The target is a plasmid stabilization protein from Bacteroidota, and the sequence used may be a single domain of it. Proteins with this annotation are often the toxin half of a bacterial toxin-antitoxin pair. The binder is a nanobody of 122 residues, and both chains are numbered sequentially from their first residue as shown, not by an antibody scheme.

Target: MAYKVVIEPDAQTDIDKAFEYYLSITDNAKVITNLYDDIEQAYNALKLNPFYQVRSKQYKALPLKHFPFLLFFEVLEKQRVVKILALFNTSQNPEKYP

Starting binder: QVQLQESGGGLVQAGGSLRLSCAASGSILHIYTMGWYRQAPGKEREFVATIARVFRENYADSVKGRFTISRDNAKNTVYLQMNSLKPEDTAVYYCAVEARLRGSSSGTKRYWGQGTQVTVSS

Predicted structure:
Amino acid sequence: MAYKVVIEPDAQTDIDKAFEYYLSITDNAKVITNLYDDIEQAYNALKLNPFYQVRSKQYKALPLKHFPFLLFFEVLEKQRVVKILALFNTSQNPEKYP
Amino acid sequence: QVQLQESGGGLVQAGGSLRLSCAASGSILHIYTMGWYRQAPGKEREFVATIARVFRENYADSVKGRFTISRDNAKNTVYLQMNSLKPEDTAVYYCAVEARLRGSSSGTKRYWGQGTQVTVSS
């Protein structure tokens, strides 16, 4: 039985900021499409198997395939819900991770 | 410049269904949020539903469970499937998008369609 994946408001803001960043440095629509595809792949992977390496205290993380971001989430196992909490740029200092 | 073309409005009996469509065209670089708002005569425009590019949907309480929003990112088109329609759903429905245009330095703006009439008879 698949998990329900929910994107929290702060995570949606992070995702929008990632798109704004790439839109500010390129007009190449392929880059924007590839970012969307990476996020979609991560979203779909979490529906099937949300058991990934812990990157922060109580939160789990999933790297995007082609872009330097970590997608932080928590699993509410009793409800079978995955809450996507943040998208964090991996070129930043790891101590700033949530 | 952005053009929003709504379609699918009309007259329907209570309990019926309609599907609204809104295609965005023009010099669009990226559309973040697409959505629907409605305005009945003598009332303020009210939120109906929005959908982010990446999966987040929001609905007004009055339509939750009856209306479903979706989008086709390849076509820059948003849809609103309206089921179990009630007379109180009668309104002009407006498409809105939050988008960034090609060559624009002004960032993301909200753009509105001209509206499509939905009339639900009892």
């Amino acid at each position: 039985m698949a998990y329900k994946v929910v994107i929290e408001p702060d995570a949606q803001t992070d995702i929008d900021k990632a798109f704004e960043y790439y839109l500010s440095i390129t007009d190449n629509a392929k880059v924007i499409t590839n970012l969307y595809d990476d996020i979609e792949q991560a979203y779909n992977a979490l529906k099937l198997n949300p058991f990934y390496q812990v990157r922060s205290k109580q939160y789990k993380a999933l790297p995007l395939k082609h872009f330097p971001f970590l997608l932080f989430f928590e699993v509410l196992e009793k409800q079978r819900v995955v809450k996507i909490l943040a998208l964090f740029n991996t070129s930043q200092n790891p101590e700033k991770y949530p | 410049q952005v053009q929003l073309q709504e379609s699918g409005g009309g007259l329907v009996q209570a309990g019926g269904s309609l599907r609204l469509s809104c295609a965005a065209s023009g010099s669009i670089l990226h559309i973040y949020t697409m959505g629907w708002y409605r305005q009945a005569p003598g009332k303020e425009r009210e939120f109906v539903a929005t959908i982010a590019r990446v999966f987040r949907e929001n609905y007004a309480d009055s339509v939750k469970g009856r209306f479903t929003i979706s989008r086709d990112n390849a076509k820059n088109t948003v849809y609103l499937q309206m089921n179990s329609l009630k007379p109180e759903d009668t309104a002009v429905y407006y498409c809105a998008v939050e988008a960034r245009l090609r060559g624009s330095s002004s960032g993301t703006k909200r753009y509105w369609g001209q509206g499509t009439q939905v009339t639900v008879s009892s």

The target site is built mostly from two helices. One contributes Q12, I15, F19, E20, L23 and S24, and the other A29, I32, T33, Y36, I39, E40 and Y43. T26, D27 and N28 lie in the loop between them, and I7 sits on a nearby strand. Much of this surface is greasy or aromatic, with acidic side chains at E20, D27 and E40 and polar ones around them. The poses and the binding outcomes below all come from structure prediction; nothing was measured.

The starting binder had no dependable placement on the target, so none of its contacts could be trusted. It was the first parent. Each candidate was made from the parent of the moment and replaced it only if predicted to bind better.

The first candidate paired Y to W at position 32, in CDR1, with R to T at position 100, in CDR3. With these two mutations, the predicted hold of the binder on the target loosened. The first swapped one aromatic ring for a larger one, and the second replaced a long, positively charged side chain with a short, neutral one. Neither residue had a reliable contact before or after, so the structures didn't explain the drop, and the pair can't be separated. The parent stayed as it was.

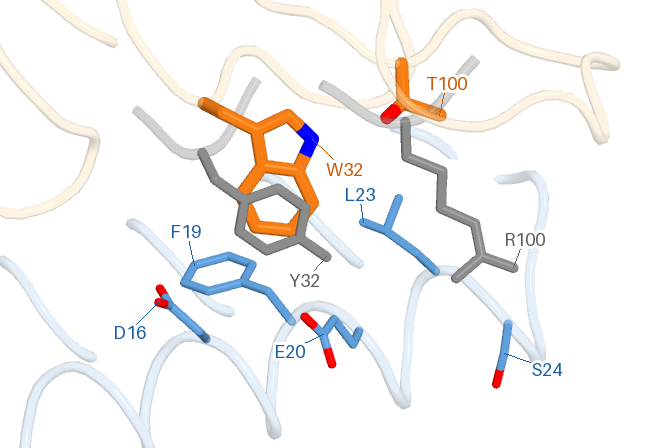
Y to W at position 32 and R to T at position 100 near target residues D16, F19, E20, L23 and S24, with old side chains in gray, new ones in orange and the target in blue. Each close-up shows one of several predicted models, with close polar atoms joined by dashes; only those that persist from model to model count as bonds in the text.

The next candidate carried L to F at position 29 in CDR1. Binding verdict for this mutation in the binder: predicted to have worsened. Phenylalanine is bigger and flatter than leucine but just as greasy, so it added aromatic surface without any polar group. No trustworthy contact was seen for either residue, which leaves the reason open. L29 was kept.

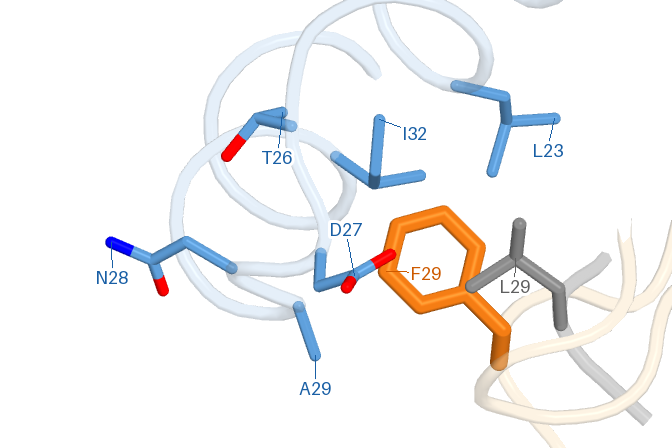
L to F at position 29, drawn with target residues L23, T26, D27, N28, A29 and I32.

Position 100 came up again, this time as R to I. The thing to know about this mutation is that it was predicted to weaken the interaction with the target. Isoleucine is greasy and uncharged, so the candidate gave up arginine's positive charge and its capacity for hydrogen bonds. That loss may have mattered, since the site has acidic residues, but no dependable contact was available to confirm it. The parent kept R100.

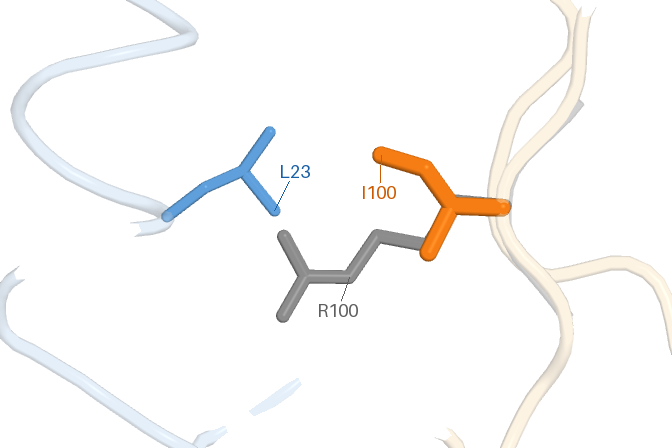
R to I at position 100 beside target residue L23, with the earlier binder laid onto the candidate's pose.

Y to S at position 32 followed. Carrying it, the binder was predicted to be impaired in binding relative to the parent. Serine is small and polar, so the mutation removed the whole aromatic ring and left only a short hydroxyl-bearing side chain. Again there was no reliable contact on either side of the change, and so no structural explanation. Y32 stayed.

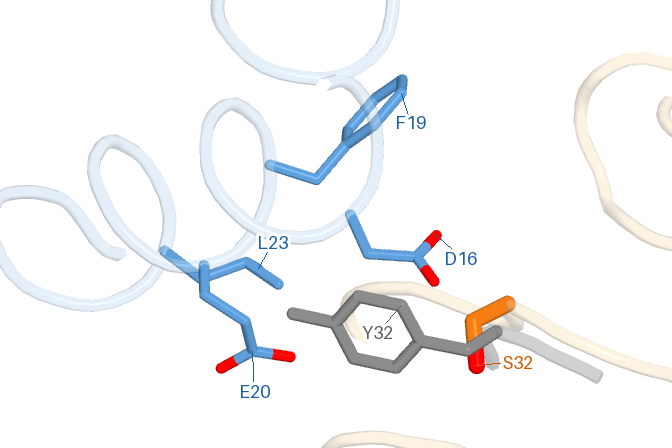
Y to S at position 32, drawn with target residues D16, F19, E20 and L23.

Two CDR2 mutations came next: R to L at position 53 and R to N at position 56. Together they made a worse binder, by prediction. Both removed a positive charge, one in favor of a greasy side chain and the other in favor of a short polar one. The candidate had no more of a settled pose than its parent, and the joint test doesn't say which mutation did the harm. Both arginines were retained.

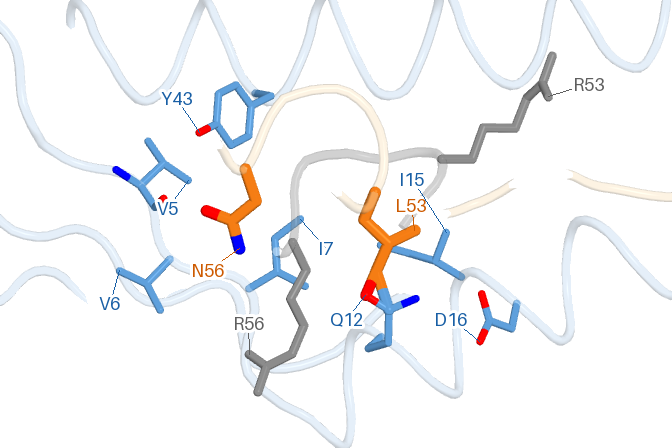
R to L at position 53 and R to N at position 56, drawn with target residues V5, V6, I7, Q12, I15, D16 and Y43.

Position 53 was then tried alone, as R to Y. With this mutation, the predicted hold of the binder on the target tightened by a wide margin. The candidate also had a placement that could be read: Y53 lay against the target's F19 and Y36, where R53 had shown no dependable contact. A likely reason is that an aromatic side chain suits this aromatic patch better than a charged one. Y53 was carried forward. In the new parent, its CDR2 neighbors V54 and F55 also packed against the greasy helix faces, while R100 formed a salt bridge with the target's E20.

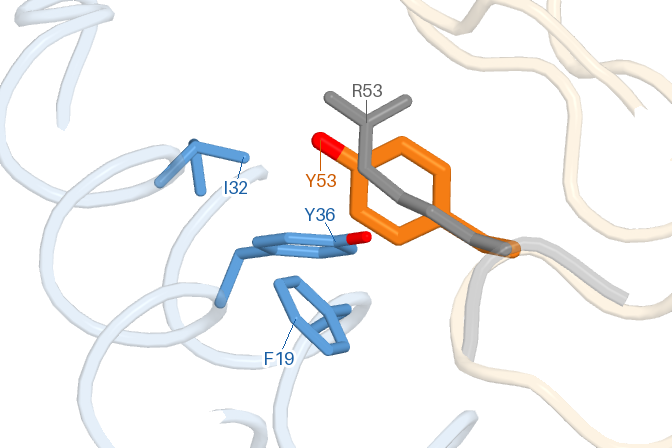
R to Y at position 53, with target residues F19, I32 and Y36.

The next mutation was R to H at position 56. Binding verdict for it in the new parent: predicted to have worsened. R56 had used its side chain to hydrogen-bond to the backbone of the target's I7, and had packed on I7, P9 and Q12. H56 kept the bond to I7 and the packing on I7 and Q12, gained a hydrogen bond from its own backbone to Q12, and lost P9. Histidine is shorter and less reliably charged than arginine, which may be why it served less well. Elsewhere, the binder's Y32 moved from D16 to L23, and F55 picked up I15. R56 was kept.

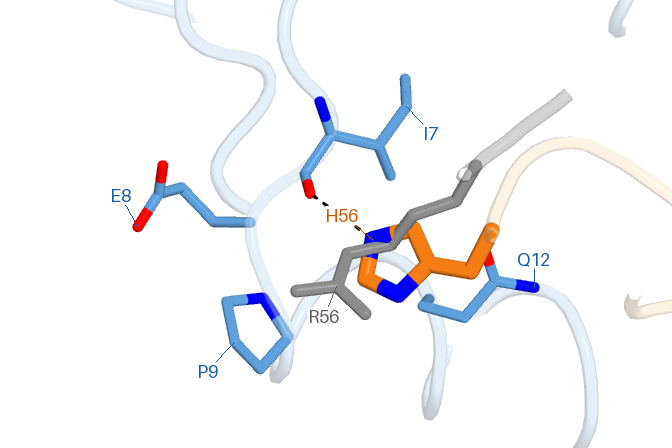
R to H at position 56, with target residues I7, E8, P9 and Q12.

A candidate with V to I at position 54 and F to L at position 55 was built next. The thing to know about this pair is that it was predicted to weaken the interaction with the target severely. In the parent, V54 packed on I15, F19, Y36 and I39, while F55 packed on I7, Y36, I39, E40 and Y43. Neither replacement had a dependable contact, as the pose itself was lost. Leucine is greasy but has no ring, so the missing aromatic at 55 is a plausible cause, though the pair doesn't prove it. V54 and F55 remained.

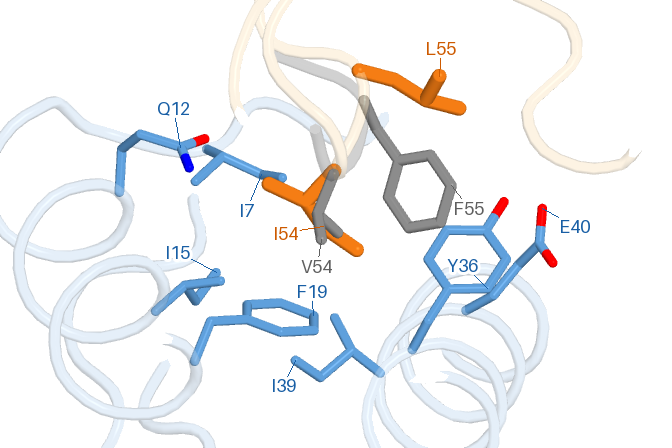
V to I at position 54 and F to L at position 55, with target residues I7, Q12, I15, F19, Y36, I39 and E40.

At position 100, R to K kept the positive charge while changing the group that carries it. Carrying this mutation, the binder was predicted to be impaired in binding relative to the parent. R100 had formed a salt bridge with the target's E20; K100 instead hydrogen-bonded through its side chain to the backbone of L23. Losing the charge pair with E20 probably cost something, and it would be lost with threonine or isoleucine as well. The same small shifts at Y32 and F55 appeared here as with H56. R100 stayed.

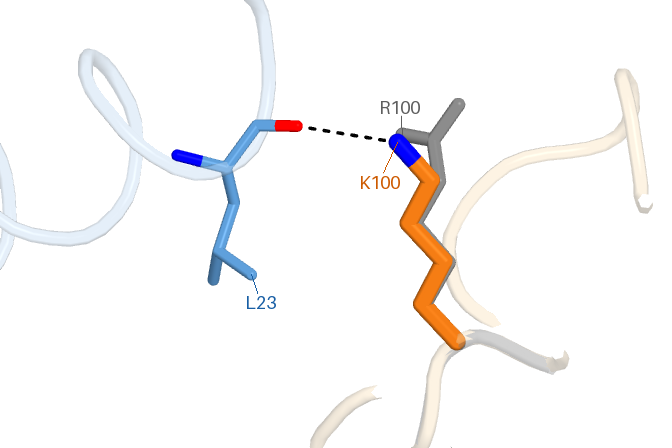
R to K at position 100 beside target residue L23, with the earlier binder laid onto the candidate's pose.

R to M at position 56 tested a long but uncharged side chain. The mutation made a worse binder, by prediction. M56 still packed on P9 and Q12 and gained a backbone hydrogen bond to Q12, but it no longer touched I7, and the side-chain hydrogen bond to that residue's backbone was gone. Methionine can fill space, but it can't replace arginine's charge or its strong hydrogen bonding, which fits the decline. The parent was unchanged.

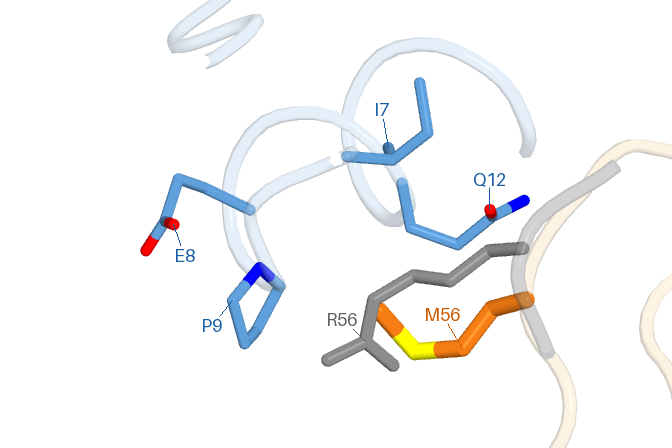
R to M at position 56, with target residues I7, E8, P9 and Q12.

V to M at position 54 and F to M at position 55 were then made together. With these mutations, the predicted hold of the binder on the target loosened drastically. Both parent residues had been packed among the greasy and aromatic side chains of the two helices, and neither methionine kept a trustworthy contact. Methionine is flexible and has no ring, so it may be a poor stand-in for F55 in particular, but the two changes weren't tested apart. V54 and F55 were kept again.

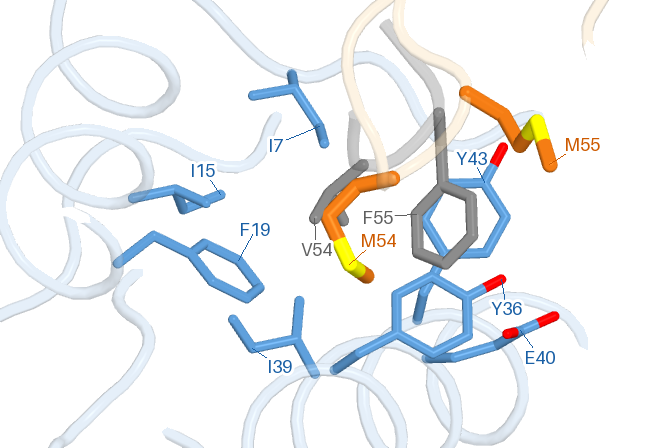
V to M at position 54 and F to M at position 55, with target residues I7, I15, F19, Y36, I39, E40 and Y43.

Next, V to I at position 54 was combined with N to D at position 58, also in CDR2. Binding verdict for the pair in the binder: predicted to have improved. I54 packed on Y36 and I39 and gained a backbone hydrogen bond to Q12, while giving up V54's packing on I15 and F19. Neither N58 nor D58 had a steady contact with the target. Y53 added I32 to its partners, and F55 exchanged Y36 for I15. The extra bulk of isoleucine may have helped in this greasy setting, but the gain belongs to the pair. The shift of Y32 from D16 to L23 occurred here too, so that movement alone doesn't mark a weaker binder. I54 and D58 joined Y53 in the parent.

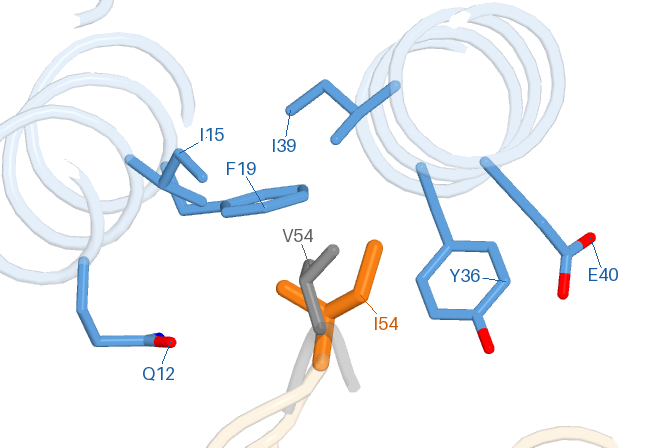
V to I at position 54, from the candidate that also carried N to D at position 58, with target residues Q12, I15, F19, Y36, I39 and E40.

In CDR1, H to I at position 30 was tried. The thing to know about this mutation is that it was predicted to weaken the interaction with the target severely. H30 had packed on the target's L23, and with I30 no dependable pose remained. The contact doesn't explain so large a loss, since isoleucine could in principle also pack against a leucine. H30 was kept.

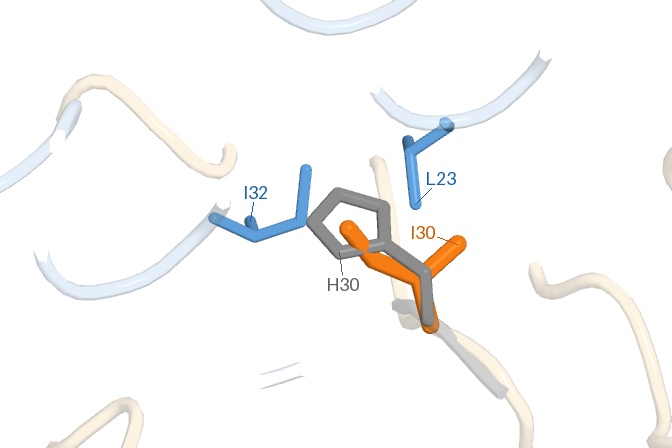
H to I at position 30, with the candidate laid onto the parent's pose beside target residues L23 and I32.

Y to R at position 53 put the original residue back into the improved parent. Carrying it, the binder was predicted to be far more weakly bound than the parent. Y53 had packed on F19, I32 and Y36, and R53 had no reliable contact at all. A charged side chain is probably costly to bury against such greasy and aromatic neighbors, in line with the earlier exchange in the opposite direction. Y53 stayed.

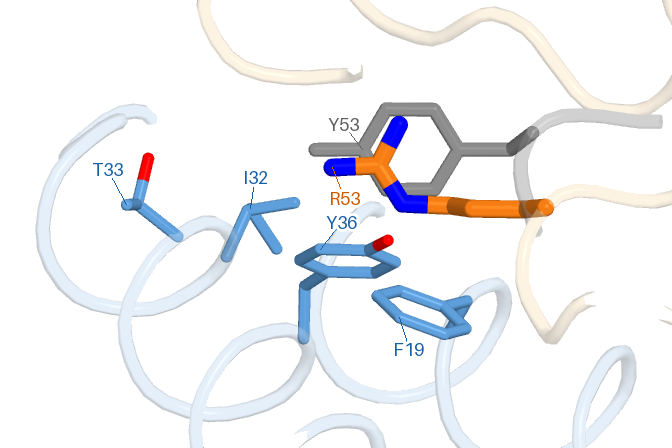
Y to R at position 53, with target residues F19, I32, T33 and Y36.

Position 29 was revisited with L to Y. The mutation made a better binder, by prediction. L29 had no steady contact in this parent, whereas Y29 packed on L23, D27 and A29 and used its side chain to hydrogen-bond to the backbone of T26. R100 also gained a side-chain hydrogen bond to the backbone of L23. Tyrosine's hydroxyl gives it a polar group that phenylalanine lacks, which may be why it did well here, although F29 was tested in a much earlier parent. Y29 was carried forward.

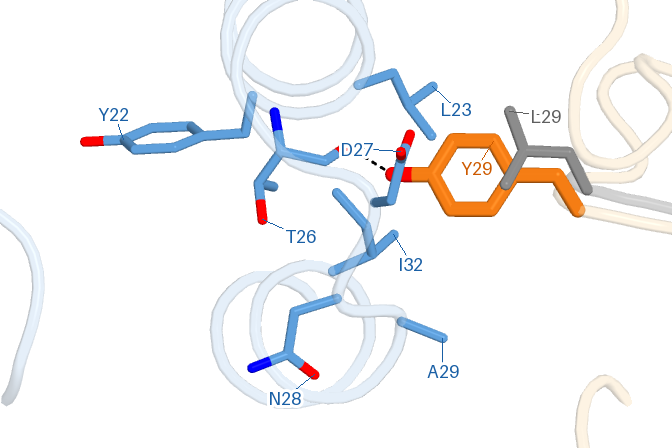
L to Y at position 29, with target residues Y22, L23, T26, D27, N28, A29 and I32.

R to H at position 56 was then repeated in this newer parent. With the mutation, the predicted hold of the binder on the target loosened by a wide margin. Both residues made the same listed contacts, a backbone hydrogen bond to Q12 and packing on Q12. The one recorded loss was R100's hydrogen bond to the backbone of L23. Those contacts don't account for the size of the drop, though the loss of arginine's length and steady charge remains a possible factor. R56 was retained.

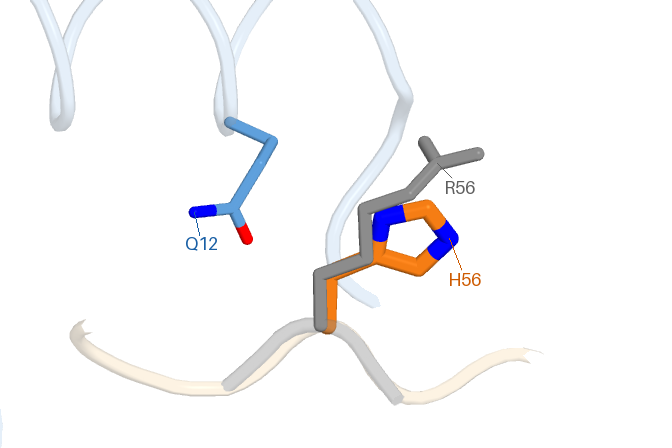
R to H at position 56, with target residue Q12.

Finally, Y to S at position 32 was tried again, now alongside Y29, Y53, I54 and D58. Binding verdict for this mutation in the binder: predicted to have improved. Y32 had packed on the target's L23, while S32 had no steady contact, and R100's hydrogen bond to the backbone of L23 disappeared. On contacts alone this looks like a loss, so they don't explain the gain. One possibility is that Y29, which also packs on L23, had made the ring at 32 dispensable. S32 was accepted.

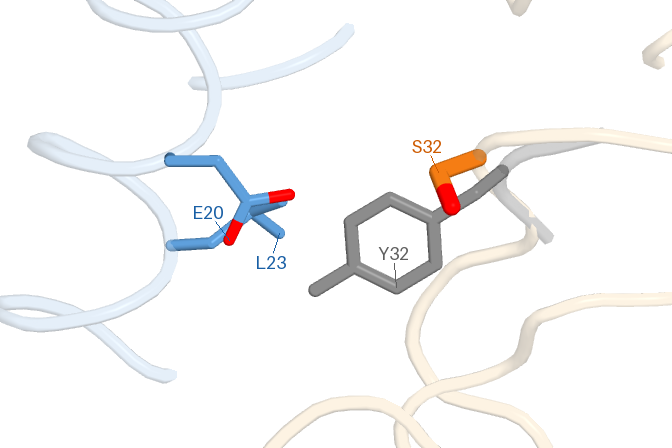
Y to S at position 32, with target residues E20 and L23.

The last candidate was therefore the overall best, predicted to bind far better than the starting binder. It carried L to Y at 29, Y to S at 32, R to Y at 53, V to I at 54 and N to D at 58.

Final binder: QVQLQESGGGLVQAGGSLRLSCAASGSIYHISTMGWYRQAPGKEREFVATIAYIFREDYADSVKGRFTISRDNAKNTVYLQMNSLKPEDTAVYYCAVEARLRGSSSGTKRYWGQGTQVTVSS

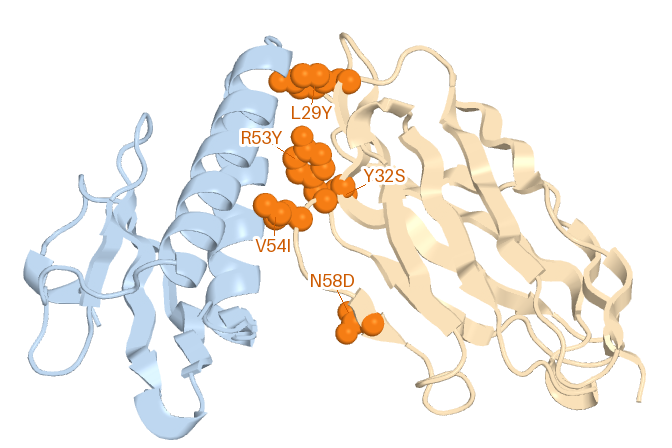
The whole complex, with the target in pale blue, the binder in pale orange and the side chains that differ from the starting binder as orange spheres.

What the predictions favor for this target is an aromatic and greasy CDR2 set against the two helices, with polar and charged contacts around it. Position 53 gave the clearest lesson: tyrosine, packed on F19, I32 and Y36, was strongly preferred to arginine in both directions of the exchange. Leucine there did not help, but it was tested only together with a change at 56.

Next to it, isoleucine at 54 packs on Y36 and I39, and phenylalanine at 55 reaches I7, I15, I39 and Y43. Keeping the aromatic ring at 55 looks wise, because both candidates that lost it fell sharply, though each also changed 54. Isoleucine at 54 appeared in one of those failures and in one success, so it is evidently tolerated when F55 is present. The aspartate at 58 touches nothing steadily, and its own contribution is unknown.

The charged positions favor arginine. At 100 it pairs with the target's E20, and threonine, isoleucine and lysine were all predicted to be worse, the threonine in a joint test. At 56, histidine, methionine and, in a joint test, asparagine also did worse, even where the visible contacts barely changed.

In CDR1, tyrosine at 29 suits the stretch from L23 to A29, combining packing with a hydrogen bond to the backbone of T26. Histidine at 30 is best left alone, since isoleucine, the only alternative tried, lost the pose. Position 32 depends on its surroundings: serine was predicted to hurt in the starting binder and to help once the other changes were in place. A mutation that fails early may therefore deserve a second test after the interface has changed.

The main things to avoid are a charged side chain at 53, the loss of the ring at 55, and the replacement of either arginine. Counting contacts is also an unsafe guide, as the results at 32 and 56 show.